A patch of leucines and prolines with charged residues around its edge poses a two-part problem for an antibody. It has to cover the greasy surface closely, without stranding the nearby polar groups away from both water and a partner. The site here, on a DUF2249 domain-containing protein from Pseudomonadota, was such a patch, and the binder was an antibody Fv.

The target sequence: MSQERVLDVRGLEPPEPLERVLDAVATLQPGERVRMIHHREPCLLYPLLSKRGFNHLAEAKSEDHHEILIWRKGDAAAAPYGLQE

The starting heavy and light chains: VH: EVQLVESGGDLVKPGGSLKLSCAASGFTFSDYIMSWVRQTPDKRLEWVATISSDGSSTYYPDTVKGRFTISRDNAKNTLYLQMSSLKSEDTAMYYCTRGLYDDDFYIDLFEYWGQGTSVTVSS VL: NIMMTQSPSSLAVSAGEKVTMNCKSSQSILDKVTGTNYLAWYQQKPGQSPKLLIYWEFIRASGVPDRFTGSGSGTDFTLTISSVQTEDLAVYYCHQFLRGSPQTFGGGTKLEIK

Backbone model:
Amino acid sequence: MSQERVLDVRGLEPPEPLERVLDAVATLQPGERVRMIHHREPCLLYPLLSKRGFNHLAEAKSEDHHEILIWRKGDAAAAPYGLQE
Amino acid sequence: EVQLVESGGDLVKPGGSLKLSCAASGFTFSDYIMSWVRQTPDKRLEWVATISSDGSSTYYPDTVKGRFTISRDNAKNTLYLQMSSLKSEDTAMYYCTRGLYDDDFYIDLFEYWGQGTSVTVSS
Amino acid sequence: NIMMTQSPSSLAVSAGEKVTMNCKSSQSILDKVTGTNYLAWYQQKPGQSPKLLIYWEFIRASGVPDRFTGSGSGTDFTLTISSVQTEDLAVYYCHQFLRGSPQTFGGGTKLEIK
Repeated sequence: MSQERVLDVRGLEPPEPLERVLDAVATLQPGERVRMIHHREPCLLYPLLSKRGFNHLAEAKSEDHHEILIWRKGDAAAAPYGLQE
Repeated sequence: EVQLVESGGDLVKPGGSLKLSCAASGFTFSDYIMSWVRQTPDKRLEWVATISSDGSSTYYPDTVKGRFTISRDNAKNTLYLQMSSLKSEDTAMYYCTRGLYDDDFYIDLFEYWGQGTSVTVSS
Repeated sequence: NIMMTQSPSSLAVSAGEKVTMNCKSSQSILDKVTGTNYLAWYQQKPGQSPKLLIYWEFIRASGVPDRFTGSGSGTDFTLTISSVQTEDLAVYYCHQFLRGSPQTFGGGTKLEIK
């Protein structure tokens, strides 16, 4: 069972959204993922996450509402979509 | 496609003034940090000025602070550099640059460069 | 100001060879928030404007071929071209953009193809 930690960074001034997401993913437990809520897609974050050993999945909910799922590479239990196959 | 076209470079005497312009197209101008970078005749690169996406913050090195003013008009997709009290060491090719997307990192970097406009300060 | 020193000032290699060029910062350019070095590399081909190749020490900009890699240790950084192509003839500049200090460039390394 994956567990999801919600992190809403909308309305925060840079670099605080970055600081909070990096702190959150650093403490991820096995089977756990972060759902970051942001007013825009943070494209510069993705290469940094990958280098630090994290996967991401971006979901655009509306023009100014984006959600980014983040979990450790190799942690199949934390991956979105409840992988069966 | 991103395009940055500088204009306004000229030959001026020391102590003179000059205003450079940069016309931007192919992207949402108001989303990006913009900068000026110059290349001196010996091919050395020097950062000159940076302006935030909404124009509320400006940054300069000591070499030009107080003499140069960066500004932008987001309605016209245009970046400006007002230069005054020009010195011979200001002789350079001046490039308009677009930073990376204004994101949570506040990265003051030079992703796209225009073709440059030439400024010569000589008596 | 953080001084950036590049070496060598120029070099020449045959197409297909591996090239390494160096950049040294006079002090740390490690950003505490990201945990990364705020170092970029630019390529300037003859008669052209500079083009961003790499930022944050090792992240390739969009459209940059895999043969370009950045790395570093401490204040010493390298740009490596694994198999040089003739179109790689250029001057390469390193650049630090650490927040809180004026941005500075290295003096450049000129790469020629024999």

Residues are numbered sequentially along each chain, not by an antibody convention. All the structures, and every gain, loss or tie in binding, are computational estimates and were not measured.

At the start, heavy F105 in CDR-H3 lay against target L18, L44, L45 and L48, and heavy D104 hydrogen-bonded to target H38. The light chain's CDR-L1 reached target L18, E19, L48 and R52, while CDR-L2 covered target P47, L48 and K51. Each variant was built on the best design so far and compared with it.

## Heavy G99->N

The first variant, heavy G99->N, appeared to enhance binding in the model, and it was kept. Neither residue held a steady contact with the target, but the rest of CDR-H3 changed partners. Heavy D102 and D104 gained salt bridges to target R40, while heavy L100 left target L44, heavy Y101 left target R40, and heavy D104 lost its hydrogen bond to target H38. Asparagine allows fewer backbone shapes than glycine, so it may have favored a loop that aimed its acids at the arginine.

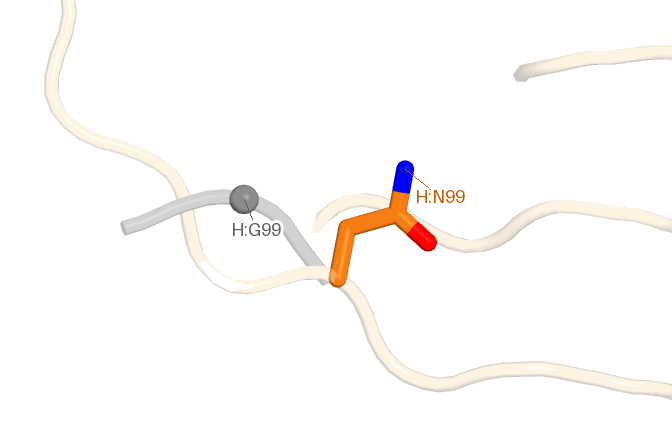
Heavy G99->N, with no target residue near enough to draw; close-ups show the old side chain in gray, the new in orange and target residues in blue. Only one of the repeated predictions is pictured each time, with dashes for its possible hydrogen bonds; some don't hold up in repeat predictions, and the text doesn't count them.

## Heavy D102->V

With heavy D102->V, predicted affinity was far lower. The aspartate in CDR-H3 had paired with target R40 and rested against target L44. Valine cannot offer that charge, and the model could no longer place the antibody reliably.

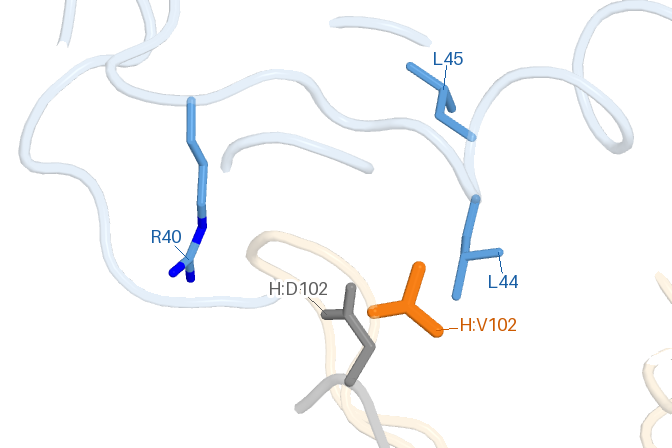
Heavy D102->V beside target R40, L44 and L45.

## Light I59->W

The light I59->W variant's computed affinity decreased. Tryptophan touched target P47, as this CDR-L2 isoleucine had, and light W56 picked up the same proline. No lost contact explained the drop, though the large ring may have been awkward to accommodate.

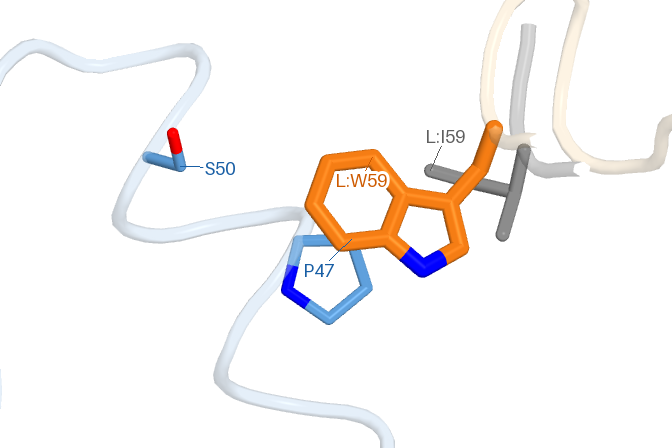
Light I59->W near target P47 and S50.

## Light T34->I

Introducing light T34->I was predicted to lower binding sharply. This CDR-L1 threonine had sat against target L48, so a greasier residue might have seemed a natural fit, yet the variant had no dependable binding arrangement. The extra bulk or the missing hydroxyl could have been responsible.

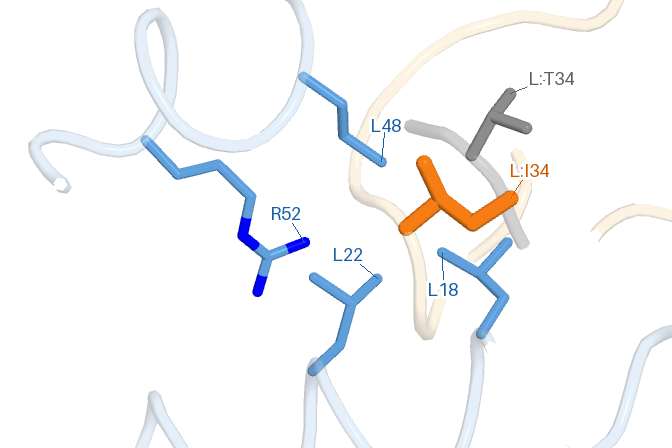
Light T34->I among target L18, L22, L48 and R52.

## Light T34->Y/F58->Y

I'd call light T34->Y/F58->Y a heavy loser for predicted binding. The threonine had met target L48 and the CDR-L2 phenylalanine target K51, but with two tyrosines the antibody's placement became uncertain. Neither substitution could be blamed alone, although the result fitted the idea that light position 34 had little spare room.

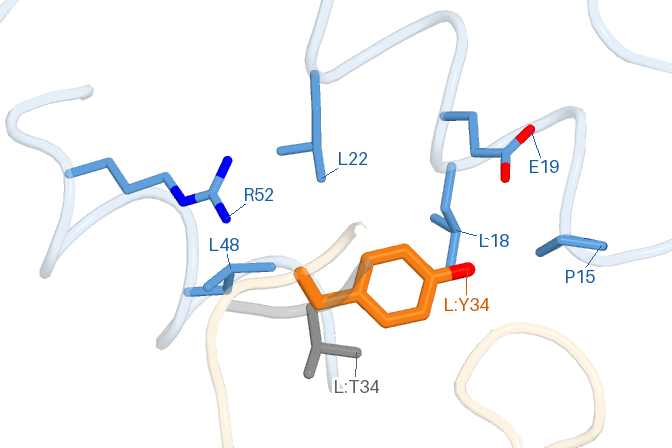
Light T34->Y with target P15, L18, E19, L22, L48 and R52.

## Heavy D102->L

Heavy D102->L appeared to impair binding severely in the model. As with valine, no trustworthy complex emerged. Two differently shaped hydrocarbons had now fared alike, suggesting that the aspartate's salt bridge to target R40 mattered more than its contact with target L44.

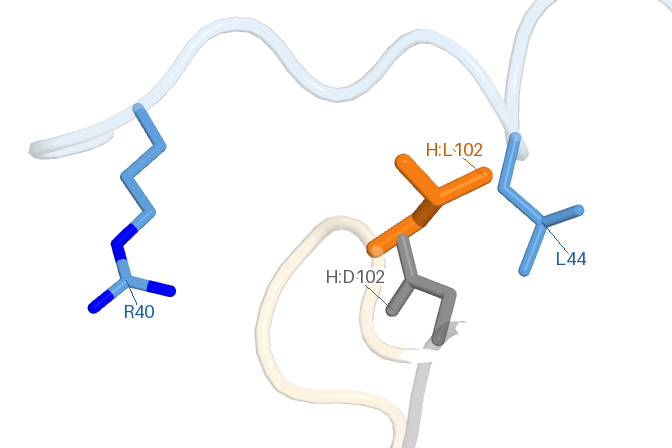
Heavy D102->L next to target R40 and L44.

## Light W56->I

For light W56->I, predicted affinity was lower than in the best design so far. The CDR-L2 tryptophan had spanned target L44 and L48, whereas isoleucine made no lasting contact. Heavy D103 and Y106 gained target P14, and heavy D104 regained its hydrogen bond to target H38, but these apparently could not replace a broad ring over the leucines.

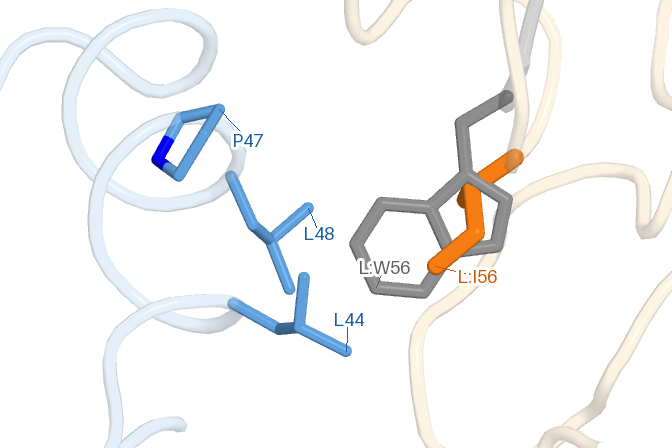
Light W56->I facing target L44, P47 and L48.

## Heavy D102->E/D104->Y

Computed affinity decreased with heavy D102->E/D104->Y. Glutamate at heavy 102 preserved both the salt bridge to target R40 and the contact with target L44. Tyrosine at heavy 104 gave up its predecessor's salt bridge and spread over target P14, P17, H38 and R40. Losing that charge was a plausible cause, but the two substitutions were not tested separately.

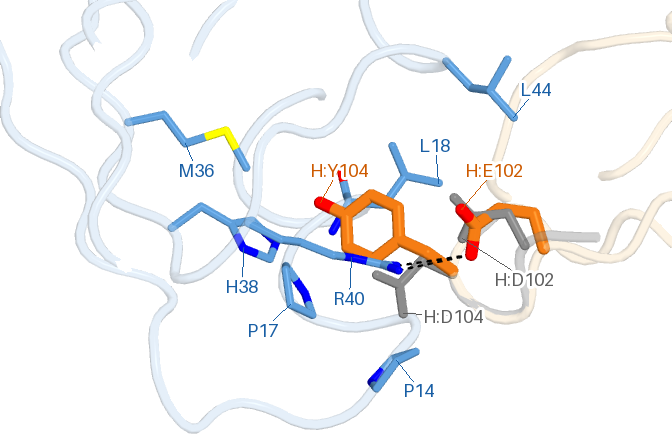
Heavy D102->E/D104->Y with nearby target residues including P14, P17, H38, R40 and L44.

## Light F58->L

Introducing light F58->L lowered predicted binding. Phenylalanine had lain against target K51, which leucine only grazed. A flat aromatic face suits both the hydrocarbon stem and the positive tip of a lysine, and the smaller, branched side chain probably made a poorer partner.

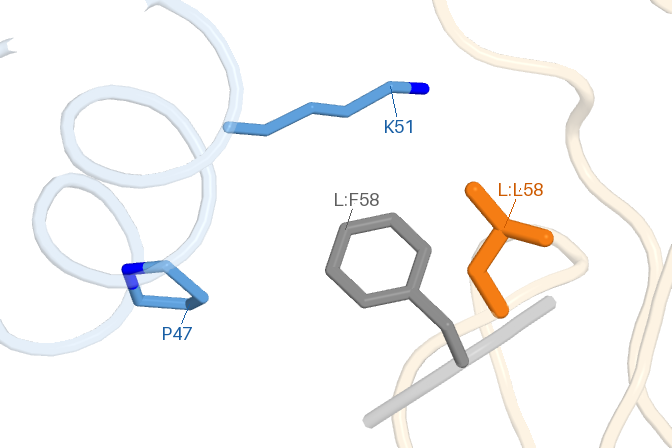
Light F58->L beside target P47 and K51.

## Heavy F105->V

Heavy F105->V was a loser in the predictions. Valine still reached target L18 but let go of target L44, L45 and L48. Heavy L100 returned to target L44 and heavy D104 hydrogen-bonded to target H38, yet the leucine cluster seemed to need a larger side chain at its center.

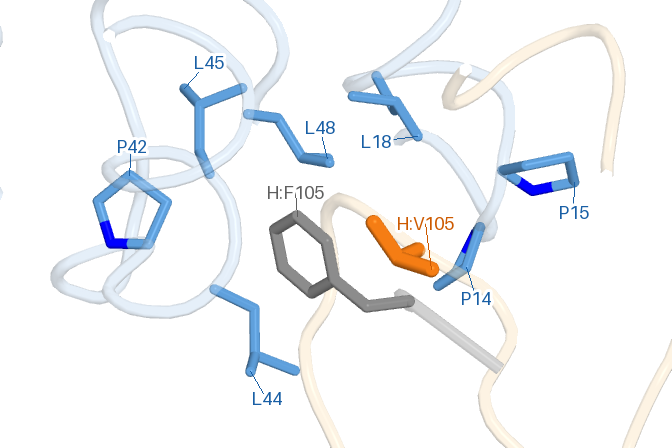
Heavy F105->V among target residues including L18, P42, L44, L45 and L48.

## Heavy D104->E

Modeling heavy D104->E pointed to enhanced binding, and this became the best design so far. Glutamate retained the aspartate's salt bridge to target R40 while also hydrogen-bonding to target H38 and lying against that histidine and target P17. One extra methylene apparently let the acid serve both polar partners at once.

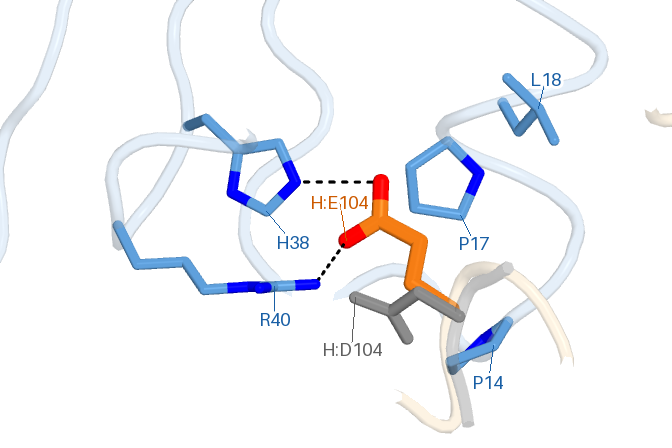
Heavy D104->E with target P14, P17, L18, H38 and R40.

## Heavy E104->D/Y106->I

With heavy E104->D/Y106->I, predicted affinity was much lower. The shortened acid kept target P17 and the hydrogen bond to target H38 but lost the salt bridge to target R40. Isoleucine dropped the contact that this CDR-H3 tyrosine had made with target P15. The fall exceeded the earlier gain from glutamate, hinting that the missing ring also mattered, though that substitution was never tried alone.

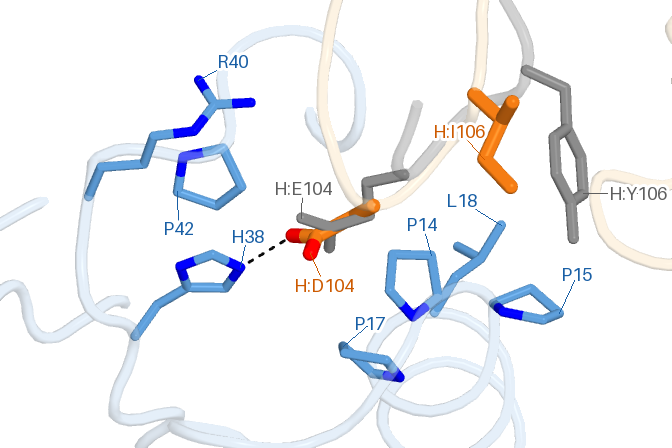
Heavy E104->D/Y106->I near target residues including P15, P17, H38 and R40.

## Light V33->I

The light V33->I variant's computed affinity was roughly maintained, and valine stayed. Isoleucine kept this CDR-L1 position's contacts with target L18 and E19, adding target P15 and a backbone hydrogen bond to target R52. The extra contacts brought no clear benefit, for reasons the structure did not reveal.

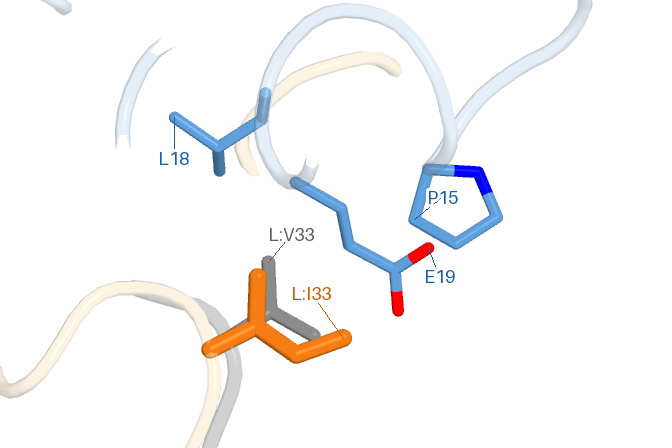
Light V33->I against target P15, L18 and E19.

## Heavy E104->Y/F105->L

Introducing heavy E104->Y/F105->L was predicted to cut binding drastically, and the model failed to settle on a convincing complex. The glutamate had engaged target P17, H38 and R40, and the phenylalanine target P42 and the leucine cluster. Altering a polar anchor and a hydrophobic one together left their shares of the damage unknown.

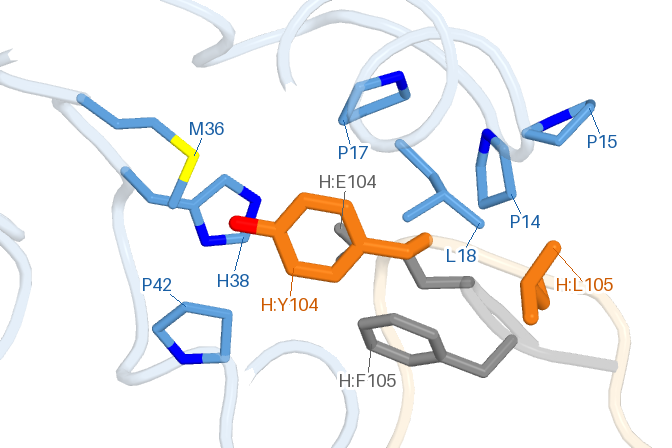
Heavy E104->Y/F105->L with target residues including P14, P15, P17, L18, H38 and P42.

## Light I59->A

I'd call light I59->A a predicted winner, and it was carried forward. Alanine only brushed target P47, where isoleucine had made firm contact, but light W56 and F58 both gained that proline. Trimming the side chain may have let the neighboring rings settle closer. Light W56 had also reached the proline in the weaker tryptophan variant, so its new contact could not be the whole explanation.

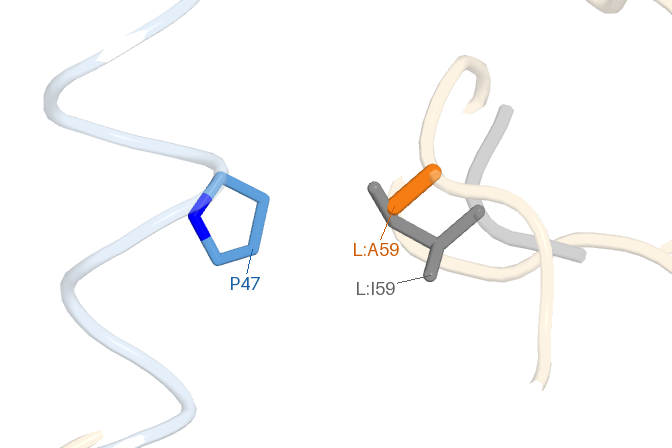
Light I59->A beside target P47.

## Light F58->Q

Light F58->Q appeared to impair binding in the model. Glutamine stayed against target K51 but lost target P47, while light T36 gained target L48. Since leucine had also fallen short here, the aromatic ring probably offered something that neither a greasy nor a polar replacement supplied.

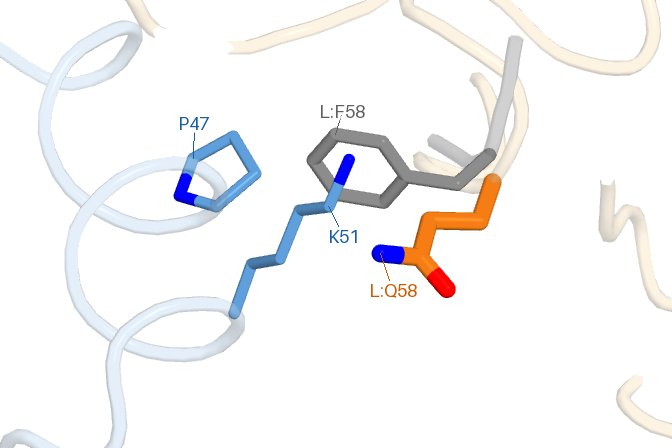
Light F58->Q near target P47 and K51.

## Light T36->I

For light T36->I, predicted affinity was lower. Isoleucine turned this CDR-L1 threonine's glancing touch on target L48 into a full contact, but heavy F105 lost that leucine and light W56 lost target P47. The local gain seemed to come at the expense of more valuable aromatic contacts.

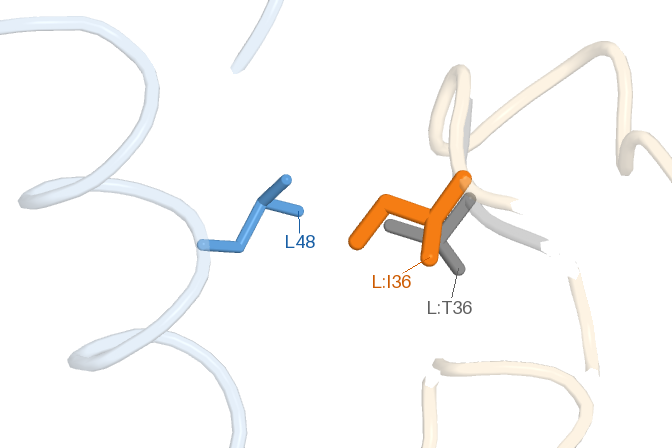
Light T36->I next to target L48.

## Heavy D103->E/Y106->F

Computed affinity increased with heavy D103->E/Y106->F, and both substitutions were kept. Either acid at heavy 103 only skimmed target P14, and either ring at heavy 106 rested on target P15. Elsewhere, light T36 came against target L48. These small changes did not clearly explain the gain, and neither substitution could be credited alone.

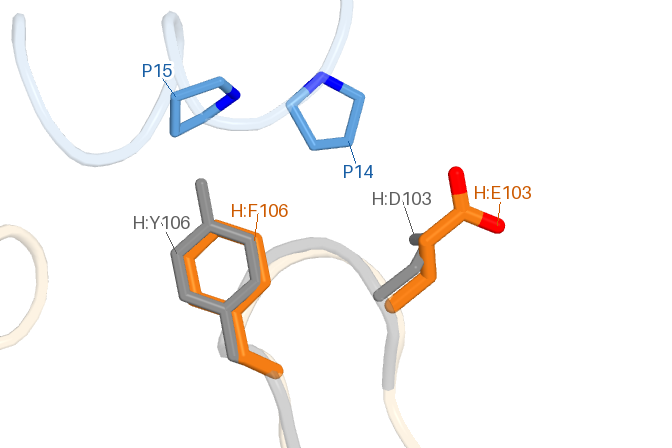
Heavy D103->E/Y106->F beside target P14 and P15.

## What the predictions favored

The best design overall combined heavy G99->N/D103->E/D104->E/Y106->F with light I59->A. It was predicted to bind far better than the start, with a confidently modeled interface.

Its sequences: VH: EVQLVESGGDLVKPGGSLKLSCAASGFTFSDYIMSWVRQTPDKRLEWVATISSDGSSTYYPDTVKGRFTISRDNAKNTLYLQMSSLKSEDTAMYYCTRNLYDEEFFIDLFEYWGQGTSVTVSS VL: NIMMTQSPSSLAVSAGEKVTMNCKSSQSILDKVTGTNYLAWYQQKPGQSPKLLIYWEFARASGVPDRFTGSGSGTDFTLTISSVQTEDLAVYYCHQFLRGSPQTFGGGTKLEIK

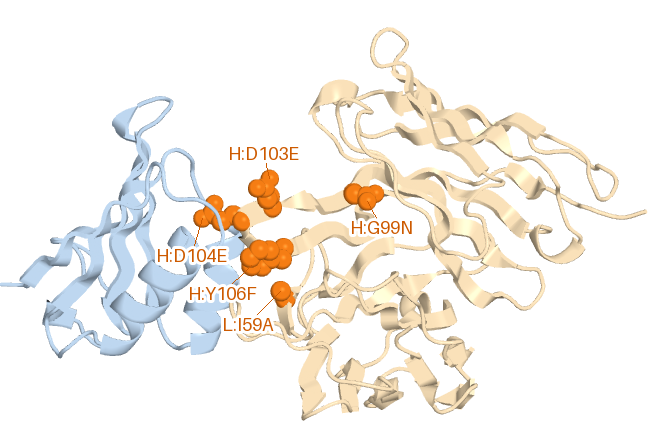
The final complex, with the target in pale blue, the binder in pale orange and side chains that differ from the start as orange spheres.

The predictions favored aromatic rings over the target's hydrophobic surface: heavy F105 on the leucine cluster, light W56 across target L44, P47 and L48, and light F58 against target P47 and K51. A ring at heavy 106 also seemed to suit target P15. Heavy I107 and light Y55 helped cover target L44 but were never varied.

At the polar edge, they favored two acids facing target R40: aspartate at heavy 102, and glutamate at heavy 104, long enough to reach target H38 as well. Asparagine at heavy 99 appeared to support this arrangement indirectly.

Around those anchors, modest side chains did best, with threonine at light 34 and 36 and alanine at light 59, while light 33 accepted valine or isoleucine. The predictions argued against replacing the acids with hydrophobic residues, exchanging the central rings for smaller side chains, or adding bulk beside target P47 and L48 just to gain contact.